# Substitutions in a minibinder designed against Tai4

The target was Tai4, a type VI secretion system amidase immunity protein from Burkholderiales.

Target sequence: MRKIGIAVICATFVTSAYADGRPSQSAENTHPLQRFSQRTLLKNWALSACLARIATSPADRADARATAGAYFEFGKQPIESYDAIRTLIGKFVARKYGSKPEIGETPTELNTMKCIDLFYSKELDQLVRKQPRVN

Starting binder sequence: PKTLFLRLRLSGKPYTIEYEIPSGDEEKEIIEFAKIMKKKLSESDYKYFLIALEYVTDFEQDEIEKKV

Computed backbone of the complex, before any changes:
């Protein structure tokens, strides 16, 4: 029989002690990410999700996914925003940035640059600006 | 056994969802977890669940959805 426990988090720090994370020792009532604007959380999520998409090592992918998860946890955005950004990530990752290789060399795709270009792109800025400005 | 801890917002409220995976086929157990939650959650909340699930597993959202 599979066991599923569901708890409502009225105060993130209490349930986090059961789940996995610990609050900052110096800021018990405020998680550092809760101080970020919703727009910043969404942009950082987009970058982290992009980095997870391009990662080739399991360790790098796990770190990027955990990072994206942190920015997702404190986001208050509608699901449509995340869906639209995932589509935009796909467009940026699909771009070809590789330089012409020398004979016998593997092309370099510059995948990290694709995610940086996504982060600073007008397209992402437009998607993020459609959201409420409140934290 | 391994326990997944999903932290997310459902219908605007914060939740922690705990799911204990027995040893064995992790992919199969995660797909079964998603099937259960698809029945319990609204369509919108299920989409938030799938995002959170991707971040605590080694499986992509699209891979899970294909098999649910």

All structures and effects described here were computed, and none rests on a binding measurement.

## The second helix and second strand

The first mutant carried histidine in place of Tyr48 and tyrosine in place of Glu60. Tyr48, in the binder's second helix, lay against target Phe72, Pro78, Ile79 and Tyr82 and hydrogen-bonded to the backbone of target Gln77 and Ile79. Glu60, in the following loop, grazed target Arg65. The mutant scored below the starting design and could not be placed reliably. Histidine probably could not match the tyrosine's reach and nonpolar surface, although either substitution may have been responsible.

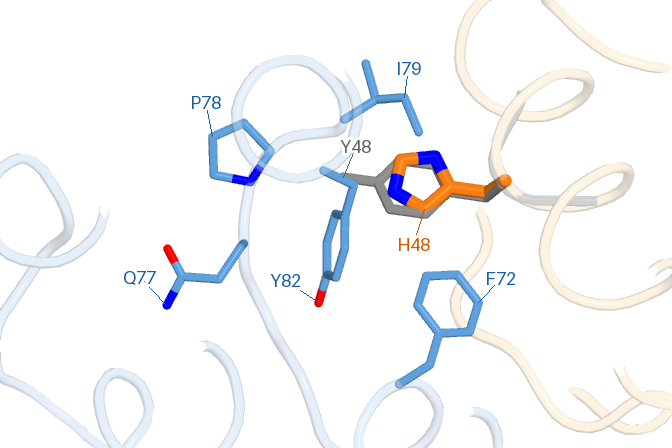
Histidine (orange) in place of Tyr48 (gray), overlaid on the parent pose, with target Phe72, Gln77, Pro78, Ile79 and Tyr82 (blue). Throughout, dashed lines are the polar contacts of just the one model drawn; a bond that most other predictions lack is treated as absent in the text.

Glutamine was tried in place of Pro14, a second-strand residue that touched target Ile9 and shared a backbone hydrogen bond with it. Predicted affinity was essentially unchanged. Gln14 bonded instead to the backbone of target Glu73, and binder Met37 left target Ile4, suggesting an even trade. The starting design remained the parent sequence.

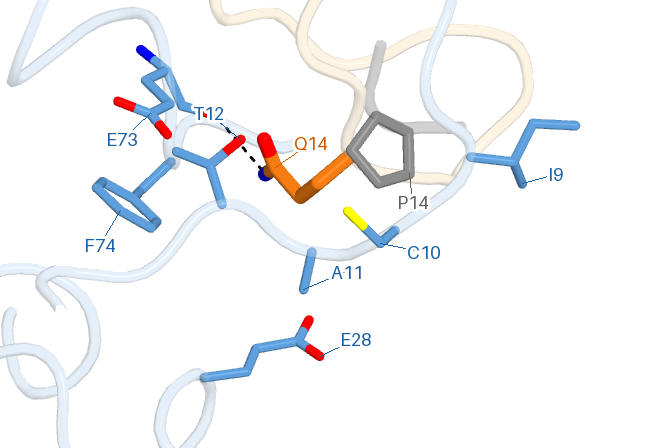
Glutamine in place of Pro14, near target Ile9, Cys10, Glu73 and Phe74.

Methionine in place of Glu18 was combined with arginine in place of Lys47. Glu18 had paired its backbone with target Gly5, while Lys47, in the second helix, rested on target Ile79. This mutant scored about level with the parent sequence and was not kept. In a shifted pose, Met18 paired with target Ala7, and Arg47 retained Ile79 while adding a salt bridge to target Asp83. Binder Met37 lost target Ile4, so gains and losses may have balanced.

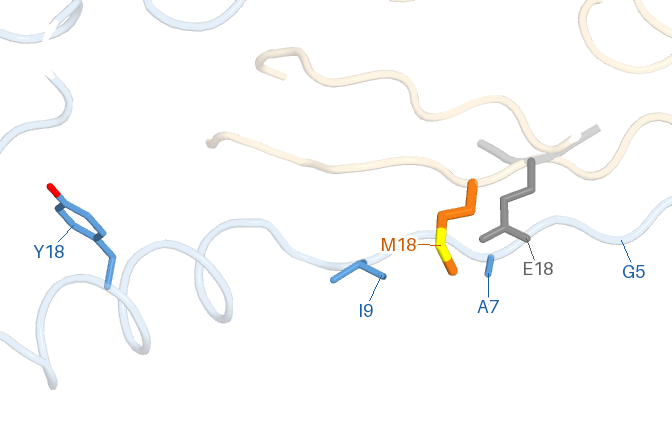
Methionine in place of Glu18, with target Gly5, Ala7, Ile9 and Tyr18.

Another mutant had arginine in place of both Glu18, the partner of target Gly5, and Tyr55. The ring of Tyr55, in the second helix, contacted target Trp45, Arg65, Ala68, Gly69 and Phe72, and the residue hydrogen-bonded to Trp45. Together the substitutions were predicted to diminish binding, and no dependable model of the complex emerged. A positive charge may be ill suited to this largely nonpolar patch beside Arg65, but its effect was not isolated.

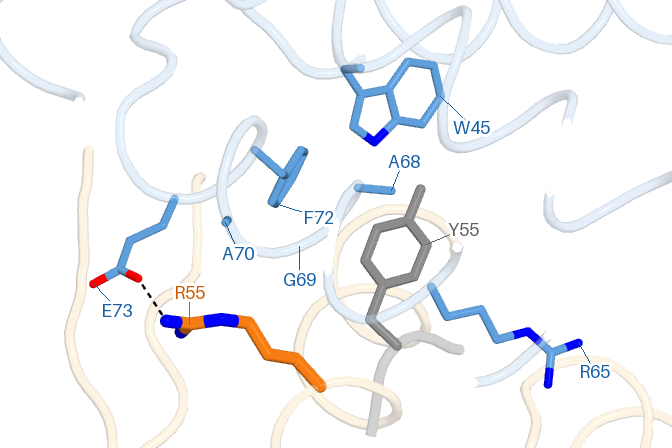
Arginine in place of Tyr55, with target Trp45, Arg65, Ala68, Gly69 and Phe72.

On the second strand, tryptophan in place of Pro14 accompanied leucine in place of Ile17. The original residues lay against target Ile9 and Ile6, respectively. Predicted affinity fell, and the binder's position became uncertain. The bulky indole, or the loss of a strand-favoring β-branched residue, could have disturbed the pairing with the target.

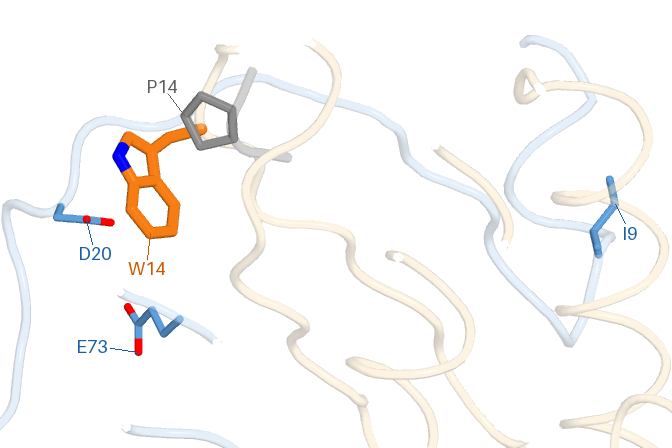
Tryptophan in place of Pro14, with target Ile9, Asp20 and Glu73.

Glycine in place of Met37 was paired with phenylalanine in place of Tyr55. Met37 reached target Ile4 from the first helix, and Tyr55 made the hydrogen bond to target Trp45. The mutant scored below the parent sequence, with no well-defined binding mode. Phenylalanine lacks the tyrosine hydroxyl and glycine tends to destabilize helices, so either could account for the result.

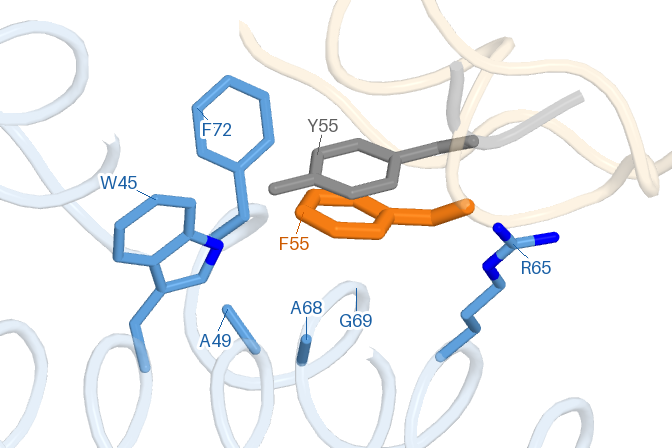
Phenylalanine in place of Tyr55, with target Trp45, Ala49, Ala68, Gly69 and Phe72.

Serine in place of Ile17 came with glutamate in place of Thr57. Ile17 had contacted target Ile6, and the loop residue Thr57 had bonded through its backbone to target Arg65. The pair was predicted to diminish binding and left the pose unresolved. Serine offers little nonpolar surface to Ile6, a plausible cause that could not be separated from the loop substitution.

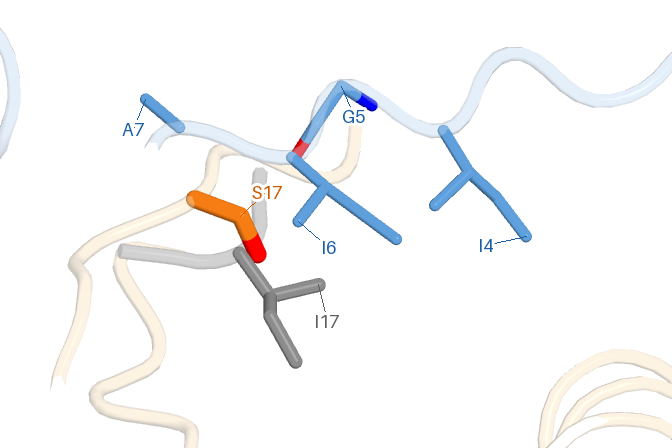
Serine in place of Ile17, overlaid on the parent pose, with target Ile4 through Ala7.

Glutamine was introduced alone in place of Tyr55, whose ring spanned the target surface from Trp45 to Arg65 and Phe72. Predicted affinity rose sharply, and this mutant became the parent sequence. Gln55 preserved the hydrogen bond to Trp45 and still fitted against target Ala68, Gly69 and Phe72, although it no longer packed against Trp45 or Arg65, and binder Met37 lost target Ile4. The site appeared to prefer a slimmer, neutral side chain that could still form a hydrogen bond.

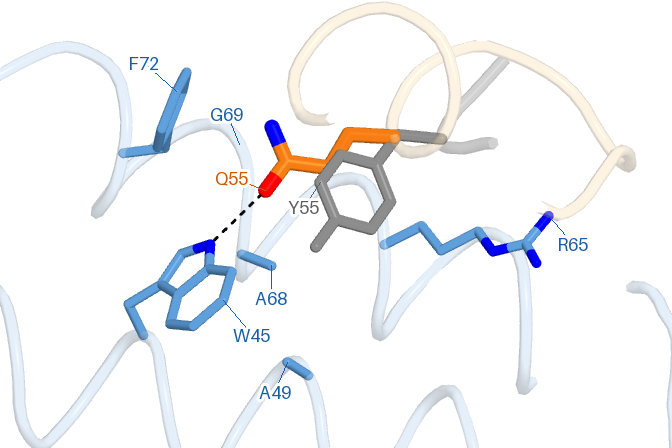
Glutamine in place of Tyr55, with target Trp45, Arg65, Ala68, Gly69 and Phe72.

Glutamate in place of Pro22 was tested with tyrosine in place of Ala52. Pro22 sat in a loop without a stable target contact, and Ala52, in the second helix, only brushed target Phe72. The mutant scored far below the new parent sequence and could not be positioned with confidence. Tyrosine may have crowded a space suited to alanine, or the loop may have needed the rigidity of proline.

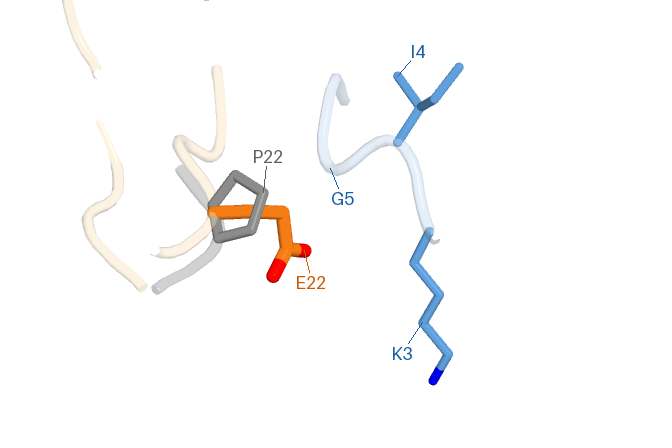
Glutamate in place of Pro22, with target Lys3, Ile4 and Gly5.

Leucine was tried in place of Ile51, which nestled among target Trp45, Phe72 and Tyr82. Predicted affinity fell. Leu51 kept those neighbors and added target Ile79, while binder Tyr48 exchanged target Tyr82 for Pro78. The backbones of binder Glu54 and Phe59 also gained hydrogen bonds to target Arg65. The added contacts did not explain the decline, although the shape of isoleucine may fit this aromatic cluster more closely.

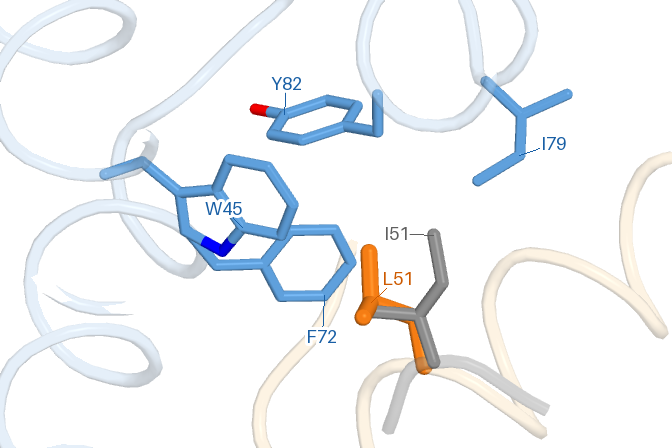
Leucine in place of Ile51, with target Trp45, Phe72, Ile79 and Tyr82.

## The loop at target Arg65 and the surface near Asp83

Glutamine in place of Tyr15 was combined with aspartate in place of Glu60. In the parent sequence, Tyr15 made only glancing contact with target Ile9, as did Glu60 with target Arg65. The pair was predicted to boost binding, and both substitutions were carried forward. Gln15 stayed peripheral, near target Ile9 and Cys10, whereas Asp60 formed a salt bridge with Arg65, which also gained bonds to the backbones of binder Glu54 and Phe59. The shorter acid may have settled the loop around the arginine, but neither substitution was tested alone.

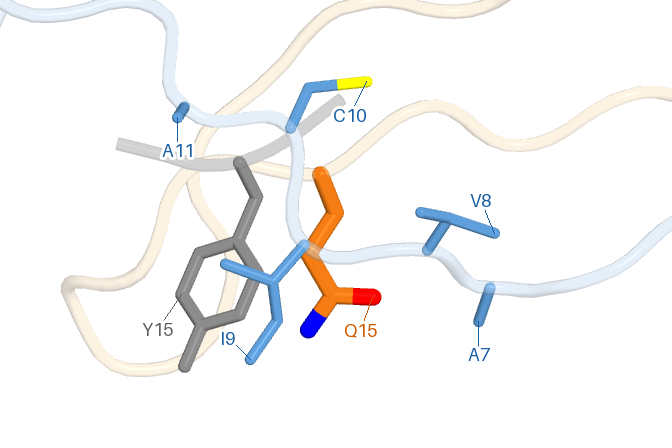
Glutamine in place of Tyr15, with target Ala7 through Ala11.

Aspartate in place of Glu20 accompanied leucine in place of Lys47. Glu20, on the second strand, now had no persistent target contact, while Lys47 both touched target Ile79 and formed a salt bridge with target Asp83. Predicted affinity fell steeply. Asp20 made no stable contact, and Leu47 kept only Ile79. Binder Glu54 and Phe59 lost their bonds to target Arg65, although binder Gln61 gained one to target Arg86. Removal of the positive charge was the likelier cause.

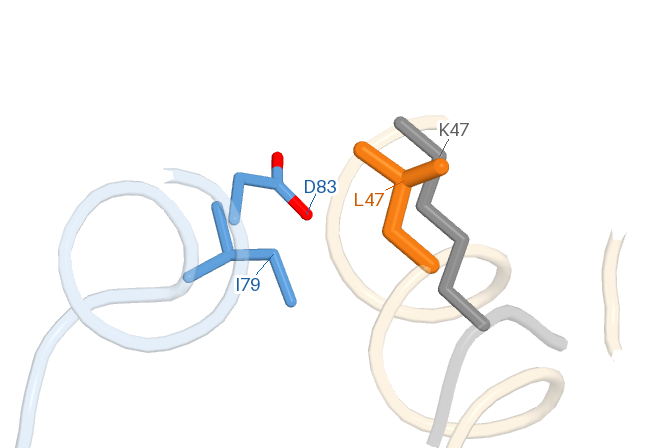
Leucine in place of Lys47, with target Ile79 and Asp83.

Within the loop, glutamate was put in place of Phe59 and leucine in place of Asp60. Both original residues held target Arg65, the former through its backbone and the latter through a salt bridge. The mutant scored far below the parent sequence. Glu59 made no lasting contact and Leu60 only skimmed the arginine, suggesting that an acid one position earlier could not stand in for Asp60.

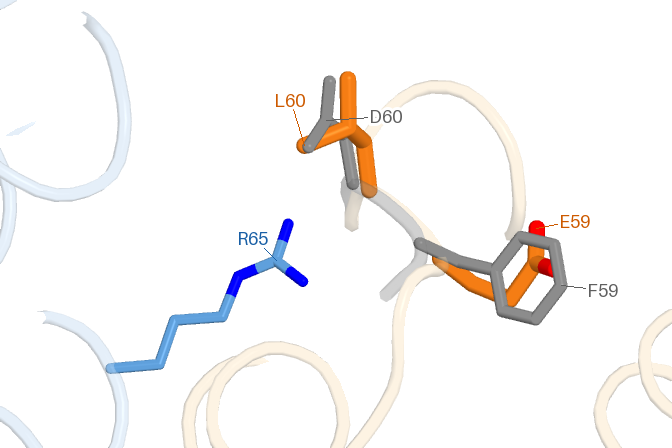
Glutamate in place of Phe59 and leucine in place of Asp60, with target Arg65.

Arginine in place of Glu29 was paired with tyrosine in place of Phe59. Glu29, in the first helix, lightly touched target Arg2, and the Phe59 backbone bonded to target Arg65. These substitutions were predicted to diminish binding. The pose moved, Arg29 had no steady partner, and Tyr59 only grazed Arg65. Binder Glu54 also lost Arg65, and binder Tyr19 lost target Ile4. Charge repulsion near Arg2 or a displaced loop could have contributed.

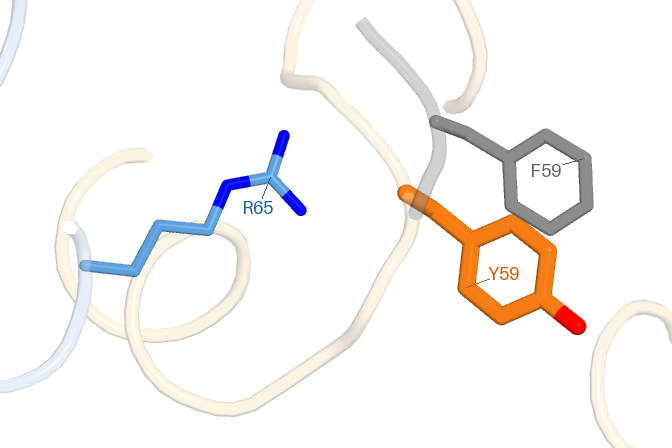
Tyrosine in place of Phe59, with target Arg65.

## The three helices

Tyrosine was introduced in place of Phe33, a first-helix residue that by now made no stable target contact. The mutant scored far below the parent sequence. Tyr33 likewise stayed clear of the target, but the pose shifted, separating binder Lys47 from target Asp83, binder Gln55 from target Gly69, and binder Phe59 from target Arg65. The effect was presumably indirect, perhaps because the hydroxyl disturbed the binder's own packing.

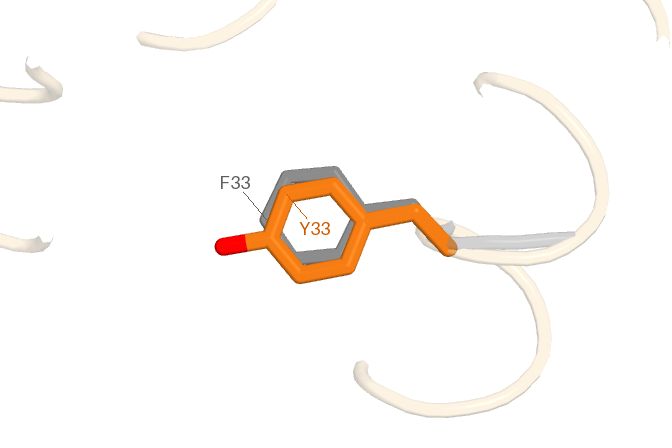
Tyrosine in place of Phe33, with the parent binder overlaid on the mutant pose and no target residue near enough to show.

Aspartate in place of Glu29 came with arginine in place of Ile51. Glu29 had been marginally in contact with target Arg2, whereas Ile51 sat against target Phe72 and Tyr82. The predicted loss of affinity was large, and no reliable pose was obtained. Forcing a long, charged side chain into the aromatic cluster was probably the more disruptive change, though this was not tested separately.

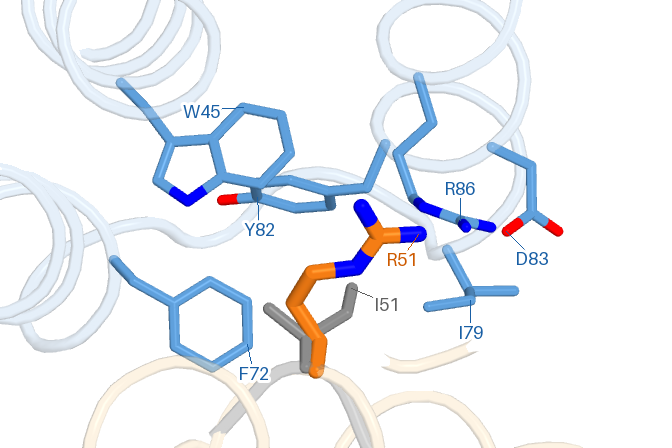
Arginine in place of Ile51, overlaid on the parent pose, with target Trp45, Phe72, Ile79, Tyr82, Asp83 and Arg86.

In the third helix, aspartate was tried in place of Gln61, which lay against target Arg86. This substitution was predicted to diminish binding severely, and the complex could not be modelled with confidence. The contacts offered no explanation, since an acid might have been expected to suit Arg86. Aspartate may have been too short, or may have strained a binder segment already rich in negative charge.

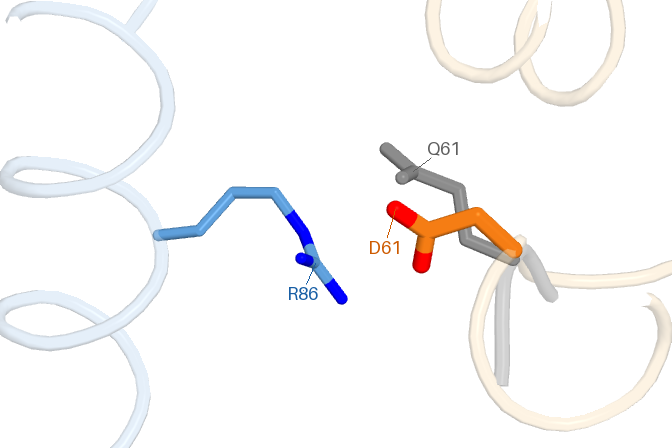
Aspartate in place of Gln61, overlaid on the parent pose, with target Arg86.

Glutamate was put in place of Lys47, the residue that contacted target Ile79 and paired with target Asp83. Predicted affinity fell sharply. Glu47 still touched Ile79, but the salt bridge was gone and the binder moved. Binder Arg7 gained contacts with target Gly69, Ala70 and Glu73, while binder Tyr19, Glu54 and Gln55 lost target Ile4, Arg65 and Gly69, respectively. Taken with the leucine and arginine mutants, this suggested that Asp83 favors a positively charged partner.

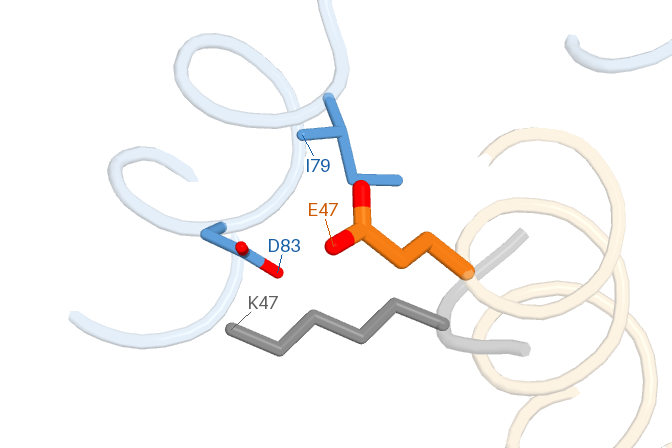
Glutamate in place of Lys47, with target Ile79 and Asp83.

Methionine was tested in place of Gln55, which hydrogen-bonded to target Trp45 and lay over target Ala68, Gly69 and Phe72. The mutant scored far below the parent sequence. Met55 contacted Trp45, Ala68 and Phe72 and bonded through its backbone to target Arg65, but the hydrogen bond to Trp45 was lost. In the altered pose, binder Arg7 and Arg9 engaged target Glu73, while binder Lys47, Glu54 and Asp58 lost polar links to target Asp83, Arg65 and Arg61. Because methionine is similar to glutamine in size, the amide itself appeared to matter.

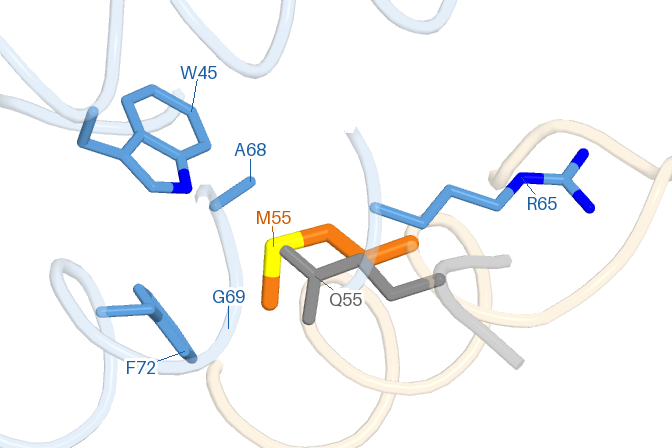
Methionine in place of Gln55, with target Trp45, Arg65, Ala68, Gly69 and Phe72.

## The resulting interface

The best design carried glutamine in place of Tyr15, glutamine in place of Tyr55 and aspartate in place of Glu60. It scored far above the starting design, and its interface was predicted with confidence.

Final binder sequence: PKTLFLRLRLSGKPQTIEYEIPSGDEEKEIIEFAKIMKKKLSESDYKYFLIALEQVTDFDQDEIEKKV

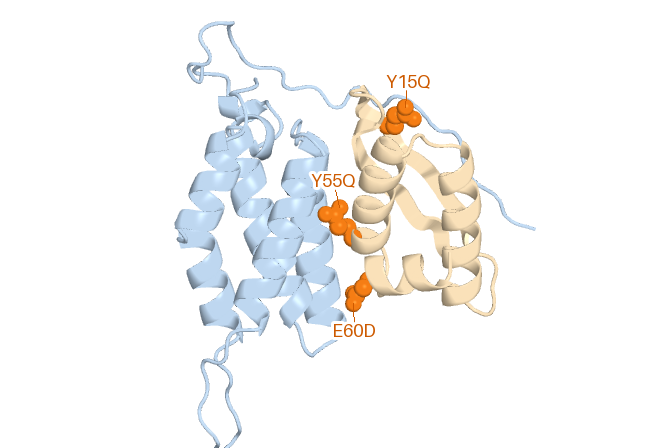
The final complex, with the target in pale blue, the binder in pale orange and the side chains that differ from the start as orange spheres.

The predictions favored an interface centered on the binder's second helix and the loop after it. Position 55 was best served by glutamine, compact and neutral yet able to hydrogen-bond to target Trp45. Isoleucine at position 51 covered target Phe72 and Tyr82, and tyrosine at position 48 combined nonpolar packing with bonds to the backbone of target Gln77 and Ile79. Position 47 called for a long, positively charged side chain that could lie along Ile79 and reach target Asp83.

Around this center, the models favored acids and backbone carbonyls facing the target's arginines. Target Arg65 was held by binder Asp60 and the backbones of Glu54, Thr57 and Phe59. Binder Asp58 paired with target Arg61, and binder Asp62 with target Arg86, beside the Gln61 contact. At the margins, binder Arg7, Leu8 and Arg9 touched target Glu73, Phe72 and Lys76, and binder Tyr19 and Ile36 touched target Ile4. The initial strand pairing with the target's N-terminal segment was not among the final contacts.

Single substitutions argued against methionine or a return to tyrosine at binder position 55, leucine at 51, glutamate at 47, aspartate at 61 and tyrosine at 33, even though that last position lay away from the target. Paired substitutions suggested, less firmly, avoiding charge at 51 and 55, bulk at 52, and nonpolar residues at 47 and 60.